Designing a nanobody against the UPF0102 protein GXZ67_06190

An arginine sits in a loop at the end of a hydrophobic stretch of leucine, phenylalanine and methionine, putting a positive charge beside a greasy surface. It marks the site we are looking at on the UPF0102 protein GXZ67_06190, from a Clostridiaceae bacterium. The binder is a nanobody of 121 residues, numbered sequentially along the chain rather than by an antibody scheme. Every structure and outcome here is a computed prediction, and nothing has been measured in an assay.

The target sequence is: MNSIEIGIHSEQAVSDYLSRQGYVLLARNLRFHNAGELDLVFLFMRRIVIVEVKSRRASCRYGDAIEAVDSAKKMRIYSAAKRLAHRNGLESCEFCFIVACVTHDRIGNAQKIKISTF

The starting nanobody is: QVQLQESGGGLVQAGGSLRLSCAASRSLSSFNELNWYRQPPGMQRELVATITSNGVTNYADSVKGRFTISRDRARNTVYLQMNSLKPEDTGVYYCNALRWNYGLGKLSDYWGQGTQVTVSS

Modelled complex:
Amino acid sequence: MNSIEIGIHSEQAVSDYLSRQGYVLLARNLRFHNAGELDLVFLFMRRIVIVEVKSRRASCRYGDAIEAVDSAKKMRIYSAAKRLAHRNGLESCEFCFIVACVTHDRIGNAQKIKISTF
Amino acid sequence: QVQLQESGGGLVQAGGSLRLSCAASRSLSSFNELNWYRQPPGMQRELVATITSNGVTNYADSVKGRFTISRDRARNTVYLQMNSLKPEDTGVYYCNALRWNYGLGKLSDYWGQGTQVTVSS
């Protein structure tokens, strides 16, 4: 499975996982001209939850830290989220930002999802 | 237009139980989230319990194990069963519903009038 296919599978795996937890998917792959892109946007407990999805191949390493979102990417995500809030009238909602790191096996199946805030 | 009407509040002694009801004027399936909030005397309103459209529930830490949110889709009613009540649970309890309109990209927010719960020691 190539990297594009792995990325698509990772986003679907995260979406399925969060939906089972009661998150309501509002949008996917939402692009804002001359700004960033939002991978997944959810509603949960009156919050707008922005999810950045990262994929990595399986590793047997103990204690691996969840990969952080770099500061340039954070700025683009925040910019896109501000545009979303303005366009859709969500300025009164609390926004949460999370990164979901998906680990895949050799054939591209999602094995583990780790979530952290940023 | 959506209307939410709470009932079942009242005065109860600590350790007692109450069941709140919230009747909706529209099918519960039209909402993404159904919530109970409370406003203690002199404090801001706080989330107590959530039930999502697919039936997933979530609770504030202060009420876990004591409170249960549920729904009856046939009666368009949301419930809050409150057991082992404490004086700290005193406040006005509000029913709330959230709906995302995909066509308009808008979040709609509906509130009931509230029902008073008073827990005496």

In the starting model, the target's Arg46 forms a salt bridge with the binder's Asp109 and hydrogen bonds with its Tyr37 and Asn96. CDR1 lies against the target's Val24 and the stretch from Leu43 to Arg46, while CDR2 reaches Met45 and the end of a helix, from Ser19 to Gly22. CDR3 spreads Leu98, Trp100, Tyr102 and Leu107 across the target's Leu26, Leu43 and Leu90. Each new design is made from the best design so far, and its changes are carried forward only if it improves on it.

N32L, in CDR1, is predicted to be a large regression from the starting design. The asparagine rests against the target's Val24, a plausible partner for leucine, yet the model can no longer place the binder reliably. The contacts do not explain why.

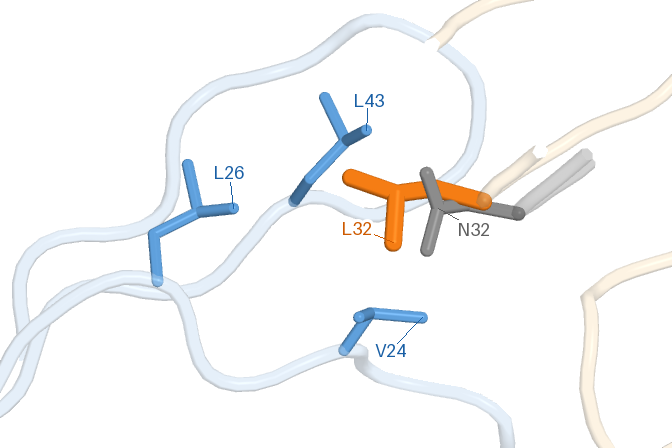
N32L is shown beside the target's Val24, Leu26 and Leu43, with the old side chain in gray, the new one in orange and target residues in blue. In every panel, a dashed line is a polar contact in that particular model; the text follows the consensus of the predictions, so the two can differ.

Relative to the starting design, N58K with D109I makes the predicted interaction weaker. In CDR2, Lys58 keeps the contact with the target's Met45 and adds Phe44. In CDR3, Ile109 only grazes the target's Arg46, having no charge to pair with it. The lost salt bridge is the likelier cause, though the two changes are not separated here.

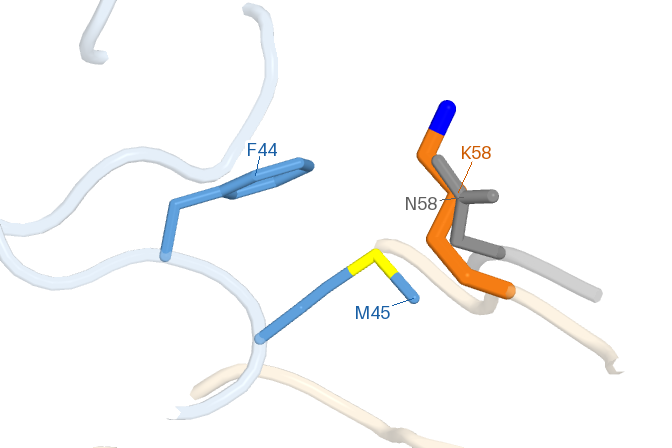
N58K is shown with the target's Phe44 and Met45.

The design with T50Y, W100F and D109S is predicted to bind far worse than the start. It enlarges the side chain against the target's Met45, shrinks the ring lying on Leu26, Asn88 and Leu90, and removes the charge facing Arg46. No dependable arrangement emerges, so we cannot divide the blame.

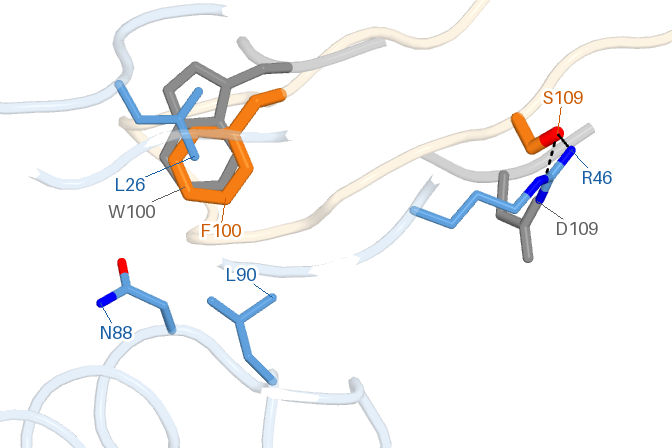
W100F and D109S are shown with the target's Leu26, Arg46, Asn88 and Leu90.

Against the start, the L107W variant is computed to be much the weaker binder. Leu107 of CDR3 nestles against the target's Leu43 and Leu90, and with tryptophan there the docking becomes uncertain. Both residues are hydrophobic, so I suspect the broad, rigid indole is the wrong shape for this spot.

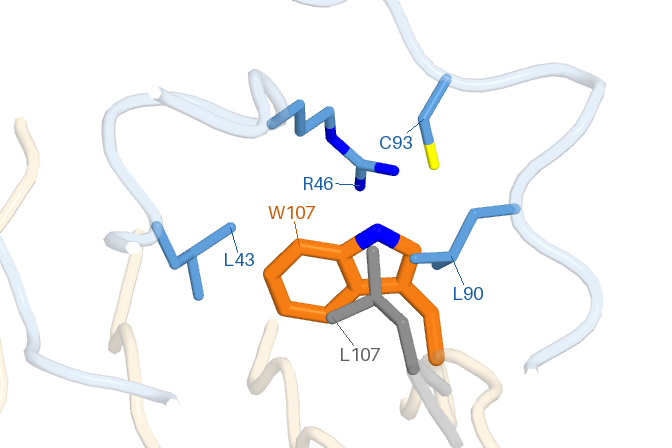
L107W is shown with the target's Leu43, Arg46, Leu90 and Cys93.

Carrying L98I, L107F and D109S, the modelled complex appears far less stable than the starting one. The original CDR3 side chains together cover the target's Leu43, Arg46 and Leu90. Branching, bulk and charge all change at once over that patch, and the model offers no trustworthy structure to show which matters most.

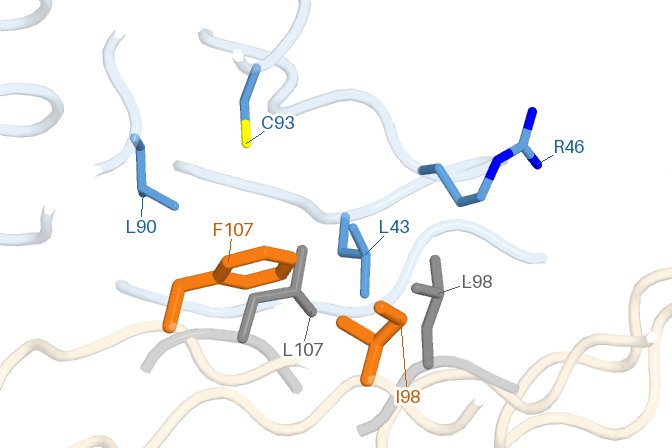
L107F and L98I are shown with the target's Leu43, Arg46, Leu90 and Cys93.

Y59D with G105L is a predicted improvement on the start, and both changes go forward in the best design so far. Position 59 of CDR2 has no lasting contact with the target in either form. In CDR3, Leu105 keeps the backbone hydrogen bond that glycine makes to the target's Asn88. Elsewhere the binder's Asn54 and Trp100 gain hydrogen bonds to the target backbone at Tyr23 and Leu26, respectively, while Trp100 leaves the target's Asn88 and Leu107 leaves its Leu43. Leucine may restrict a flexible loop and reseat it, but Y59D could also contribute.

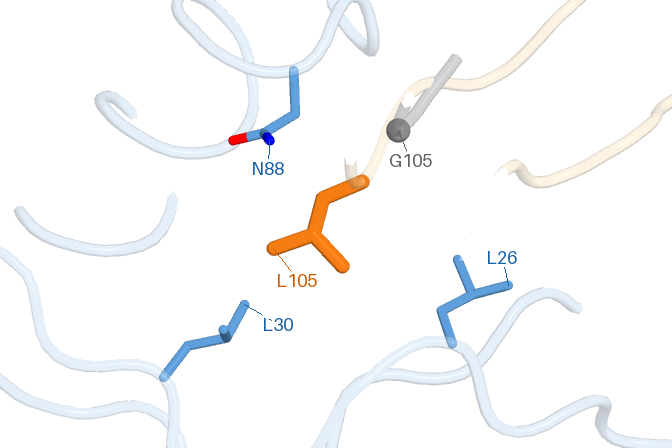
G105L is shown with the target's Leu26, Leu30 and Asn88.

Relative to the best design so far, E33D with Y102F makes the computed interaction much weaker. The binder's Glu33 hydrogen bonds to the target backbone at Met45 and Arg46, and its Tyr102 does so at Leu25. Aspartate has a shorter reach and phenylalanine has no hydroxyl, so either could be responsible, and the binder finds no convincing placement.

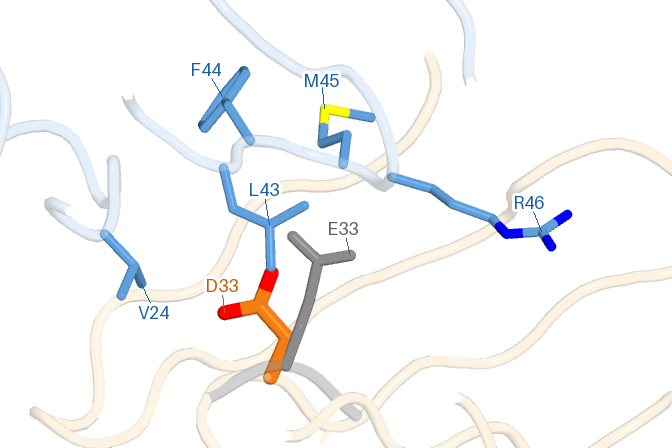
E33D is shown with the target's Val24, Leu43, Phe44, Met45 and Arg46.

The L98F design is expected to bind far worse than the best design so far. The binder's Leu98 lies against the target's Leu43 and Arg46, where an aromatic ring may be too bulky. That remains an inference, since the new complex is too uncertain to inspect.

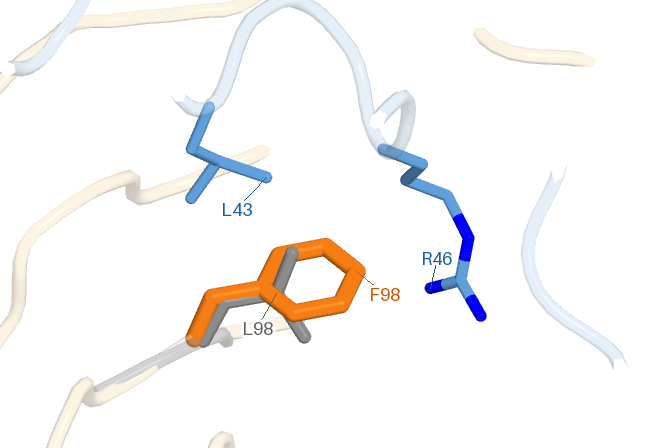
L98F is shown with the target's Leu43 and Arg46.

The variant with S53T, L98P and L107R is predicted to be a much weaker binder than the best design so far. Ser53 of CDR2 only brushes the target's Val24, whereas the two leucines meet its Leu43, Arg46 and Leu90. Proline could distort the base of CDR3, and arginine brings a charge to a hydrophobic contact, but there is no reliable structure against which to check either idea.

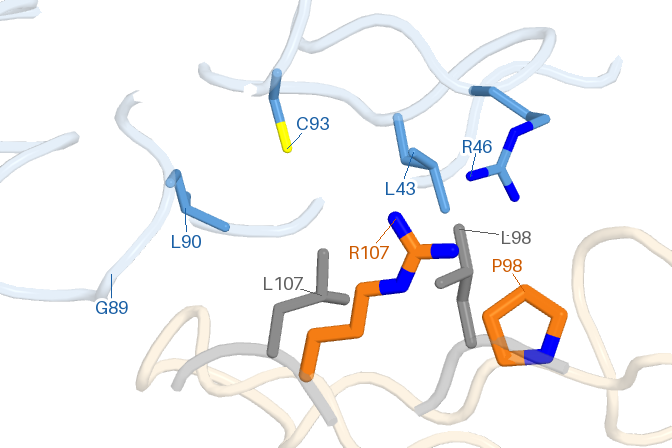
L107R and L98P are shown with the target's Leu43, Arg46, Gly89, Leu90 and Cys93.

Carrying Y102F alone, the modelled complex appears far less stable than the best design so far. The ring still lies on the target's Leu26, but the hydrogen bond to the backbone of Leu25 disappears with the hydroxyl. The binder's Asn54 and Lys106 also lose their bonds to the target backbone at Tyr23 and Arg87. In this setting the hydroxyl seems to help position the binder well beyond its own neighbourhood.

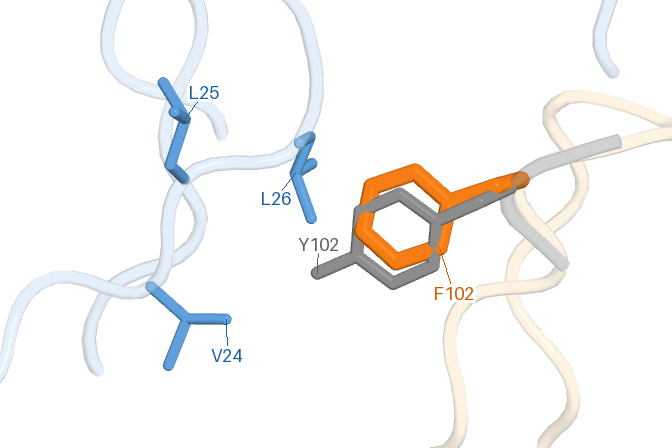
Y102F is shown with the target's Val24, Leu25 and Leu26.

K106N is a computed regression from the best design so far. Lys106 of CDR3 hydrogen bonds to the backbone of the target's Arg87 and lies along Asn88, while the shorter asparagine only skims Asn88. The backbone of the binder's Leu104 picks up a bond to that target residue, and Asn54 loses its bond to the target's Tyr23. Asparagine may lack the reach to hold this loop.

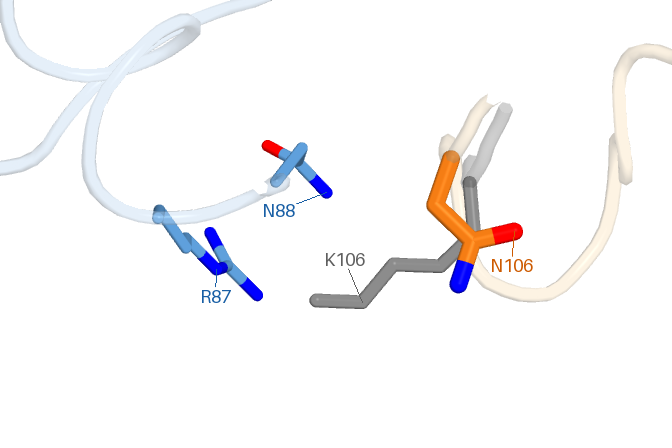
K106N is shown with the target's Arg87 and Asn88.

Relative to the best design so far, N54M with L105I makes the predicted interaction much weaker. The binder's Asn54 hydrogen bonds to the target backbone at Ser19 and Tyr23, whereas methionine makes no persistent contact. Ile105 keeps the backbone bond to the target's Asn88 and also leans on it, but Val56 loses the target's Gln21 and Lys106 its bond to the target's Arg87. Losing the polar anchor in CDR2 looks the likelier cause, although neither change is isolated.

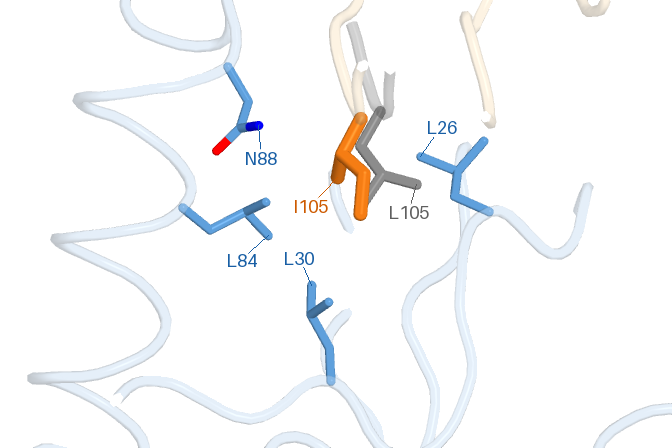
L105I is shown with the target's Leu26, Leu30, Leu84 and Asn88.

T52S is predicted to bind better than the best design so far, and it joins Y59D and G105L. Serine sits against the target's Gly22 just as threonine does. Dropping a methyl group might let CDR2 settle more easily there, but the contacts do not explain the gain. Indeed, the binder's Tyr37 and Asn96 lose their hydrogen bonds to the target's Arg46, and Asn54 loses its bond to the target's Tyr23.

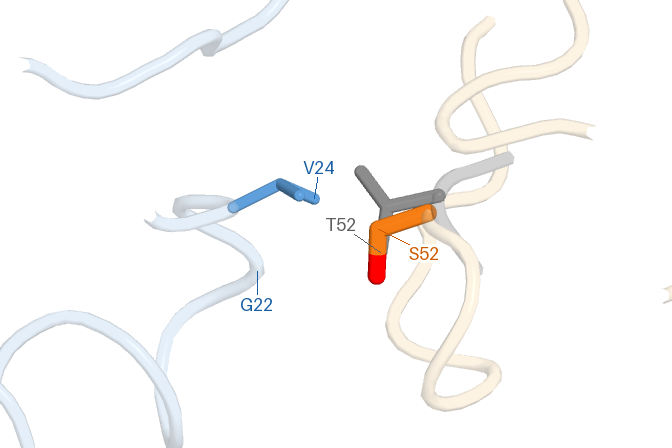
T52S is shown with the target's Gly22 and Val24.

Against the best design so far, the variant with L98I and L107S is modelled as much the weaker binder. Ile98 still meets the target's Leu43 and Arg46, but Ser107 hardly reaches its Leu90 and Cys93. The binder's Asn32 and Thr50 come away from the target's Val24 and Met45. Although Tyr37 and Asn96 regain their bonds to the target's arginine, these apparently cannot replace the lost nonpolar contact.

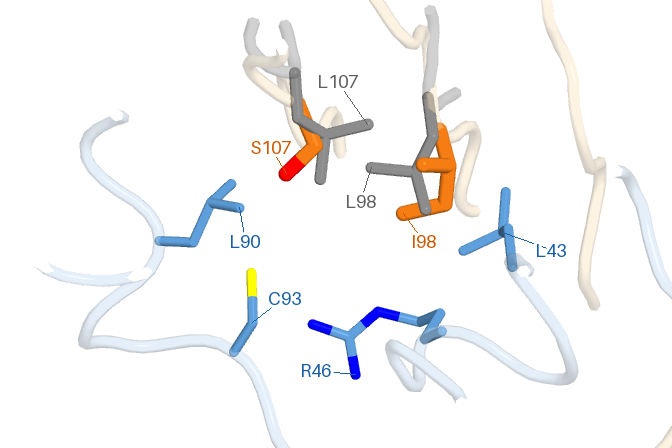
L98I and L107S are shown with the target's Leu43, Arg46, Leu90 and Cys93.

Carrying D109S alone, the predicted complex appears less stable than the best design so far. Serine still hydrogen bonds to the target's Arg46, but the salt bridge is gone, which suggests that the charge itself is useful. CDR3 also shifts: Tyr102 trades the target's Leu25 and Leu26 for Ala27, and Leu105 meets the target's Leu30 and Phe32.

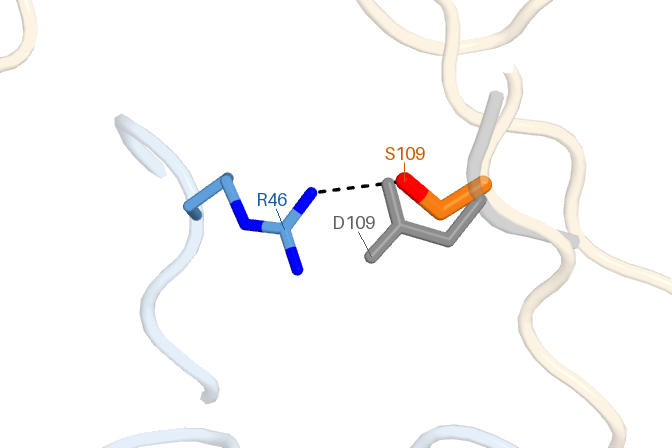
D109S is shown with the target's Arg46.

The combination of N35L, Y102S and L107Y is a large predicted regression from the best design so far. Position 35 of CDR1 stays at the fringe of the target's Arg46, and Tyr107 lies against the target's Leu90 and Cys93. Ser102 loses the bond to the target's Leu25 and most of the contact with Leu26. That fits the result for Y102F, though the other changes may share the cost.

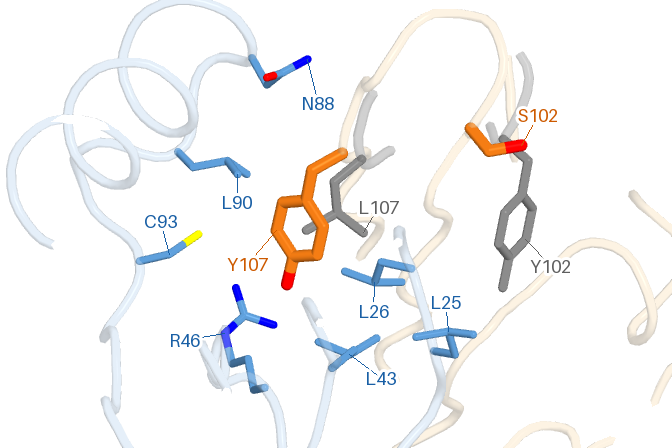
L107Y and Y102S are shown with target residues including Leu25, Leu26, Leu90 and Cys93.

Relative to the best design so far, N32I, E33Q and K106E together make the computed interaction stronger, and all three are kept. In CDR1, Ile32 spans the target's Val24 and Leu43, while Gln33 keeps the target's Leu43 but gives up the backbone bonds at Met45 and Arg46. In CDR3, Glu106 hydrogen bonds to the target's Asn88 instead of Arg87, which now bonds to the backbone of the binder's Leu104. The binder's Val56 and Leu105 gain contacts with the target's Arg20 and Leu30, and Leu98 comes off the target's Leu43 and Arg46.

No single change can take the credit. Since N32L fares so badly in the starting design, hydrophobicity at position 32 is not a sufficient explanation; isoleucine's shape or the accompanying changes may make the difference.

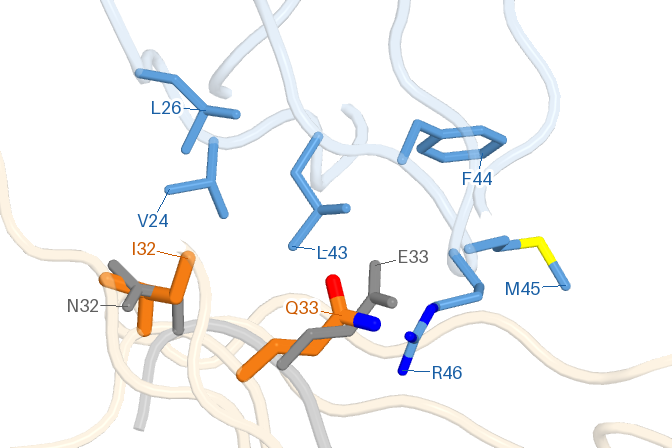
E33Q and N32I are shown with target residues including Val24, Leu43, Met45 and Arg46.

The design with S52T, L104I and L105G is expected to bind worse than the best design so far. Leu105 of the binder now lies against the target's Leu30, Leu84 and Arg87, and glycine offers only a backbone bond to Asn88. The backbone bond from position 104 moves from the target's Arg87 to Asn88 as well. Thr52 adds contact with the target's Val24, but Asn54 loses its bond to the target's Ser19. Undoing two earlier changes plausibly explains the decline, though L104I cannot be excluded.

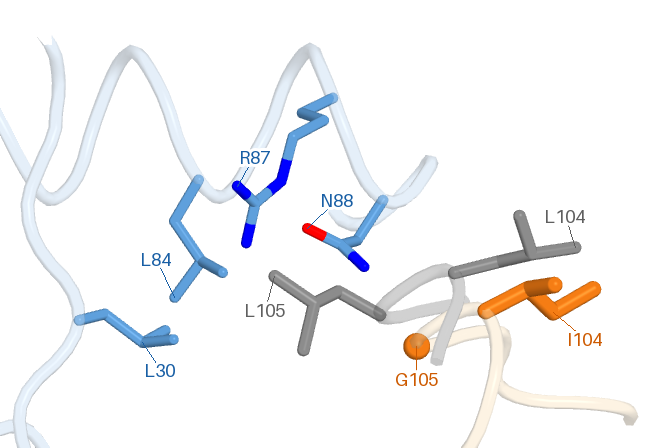
L105G and L104I are shown with the target's Leu30, Leu84, Arg87 and Asn88.

Against the best design so far, the variant with V56N and E106Y is predicted to be the weaker binder. Val56 of CDR2 covers the target's Arg20, Gln21 and Gly22, of which asparagine keeps only Gly22, and the neighbouring Ser52 and Asn58 of the binder lose contacts there too. Tyr106 spreads over the target's Arg87, Asn88 and Gly89 but lacks glutamate's hydrogen bond. Either loss could account for the result.

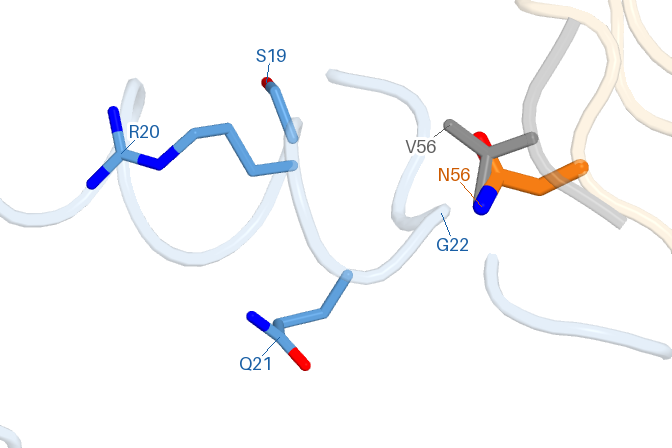
V56N is shown with the target's Ser19, Arg20, Gln21 and Gly22.

The best design overall carries N32I, E33Q, T52S, Y59D, G105L and K106E. It is predicted to bind far better than the start, and its interface is modelled with confidence.

Its sequence is: QVQLQESGGGLVQAGGSLRLSCAASRSLSSFIQLNWYRQPPGMQRELVATISSNGVTNDADSVKGRFTISRDRARNTVYLQMNSLKPEDTGVYYCNALRWNYGLLELSDYWGQGTQVTVSS

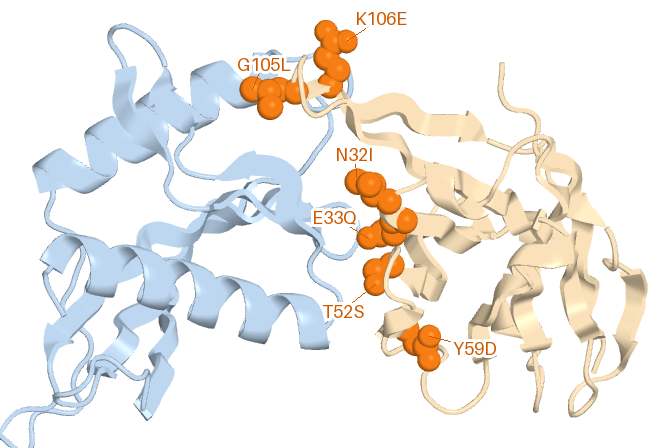
The whole final complex is shown with the target in pale blue, the binder in pale orange and the side chains that differ from the start as orange spheres.

The predictions favor a binder that covers this target's hydrophobic residues with closely fitting side chains and hydrogen bonds to the backbone around them. In CDR3 that means Trp100 and Tyr102 over the target's Leu26, Leu107 on its Leu90, and Leu105 toward its Leu30 and Leu84. They also favor an acidic residue at 109 facing the target's Arg46, and a long, flexible polar residue at 106 beside its Asn88. Tyrosine is the preferred residue at 102, although its bond to the target's Leu25 is absent from the final model. In CDR2 they favor a small serine at 52, a hydrogen-bonding asparagine at 54 and a compact valine at 56 around the end of the target's helix. In CDR1, Ile32 and Gln33 suit the surface formed by the target's Val24 and Leu43, at least alongside Glu106.

The clearest things to avoid in the binder, each tested alone, are phenylalanine at 98 or 102, tryptophan at 107, asparagine at 106, serine at 109 and, in the starting design, leucine at 32. Every design that replaces Leu98 or Leu107 is predicted to be far worse, although most carry other changes too, so the predictions favor keeping both leucines.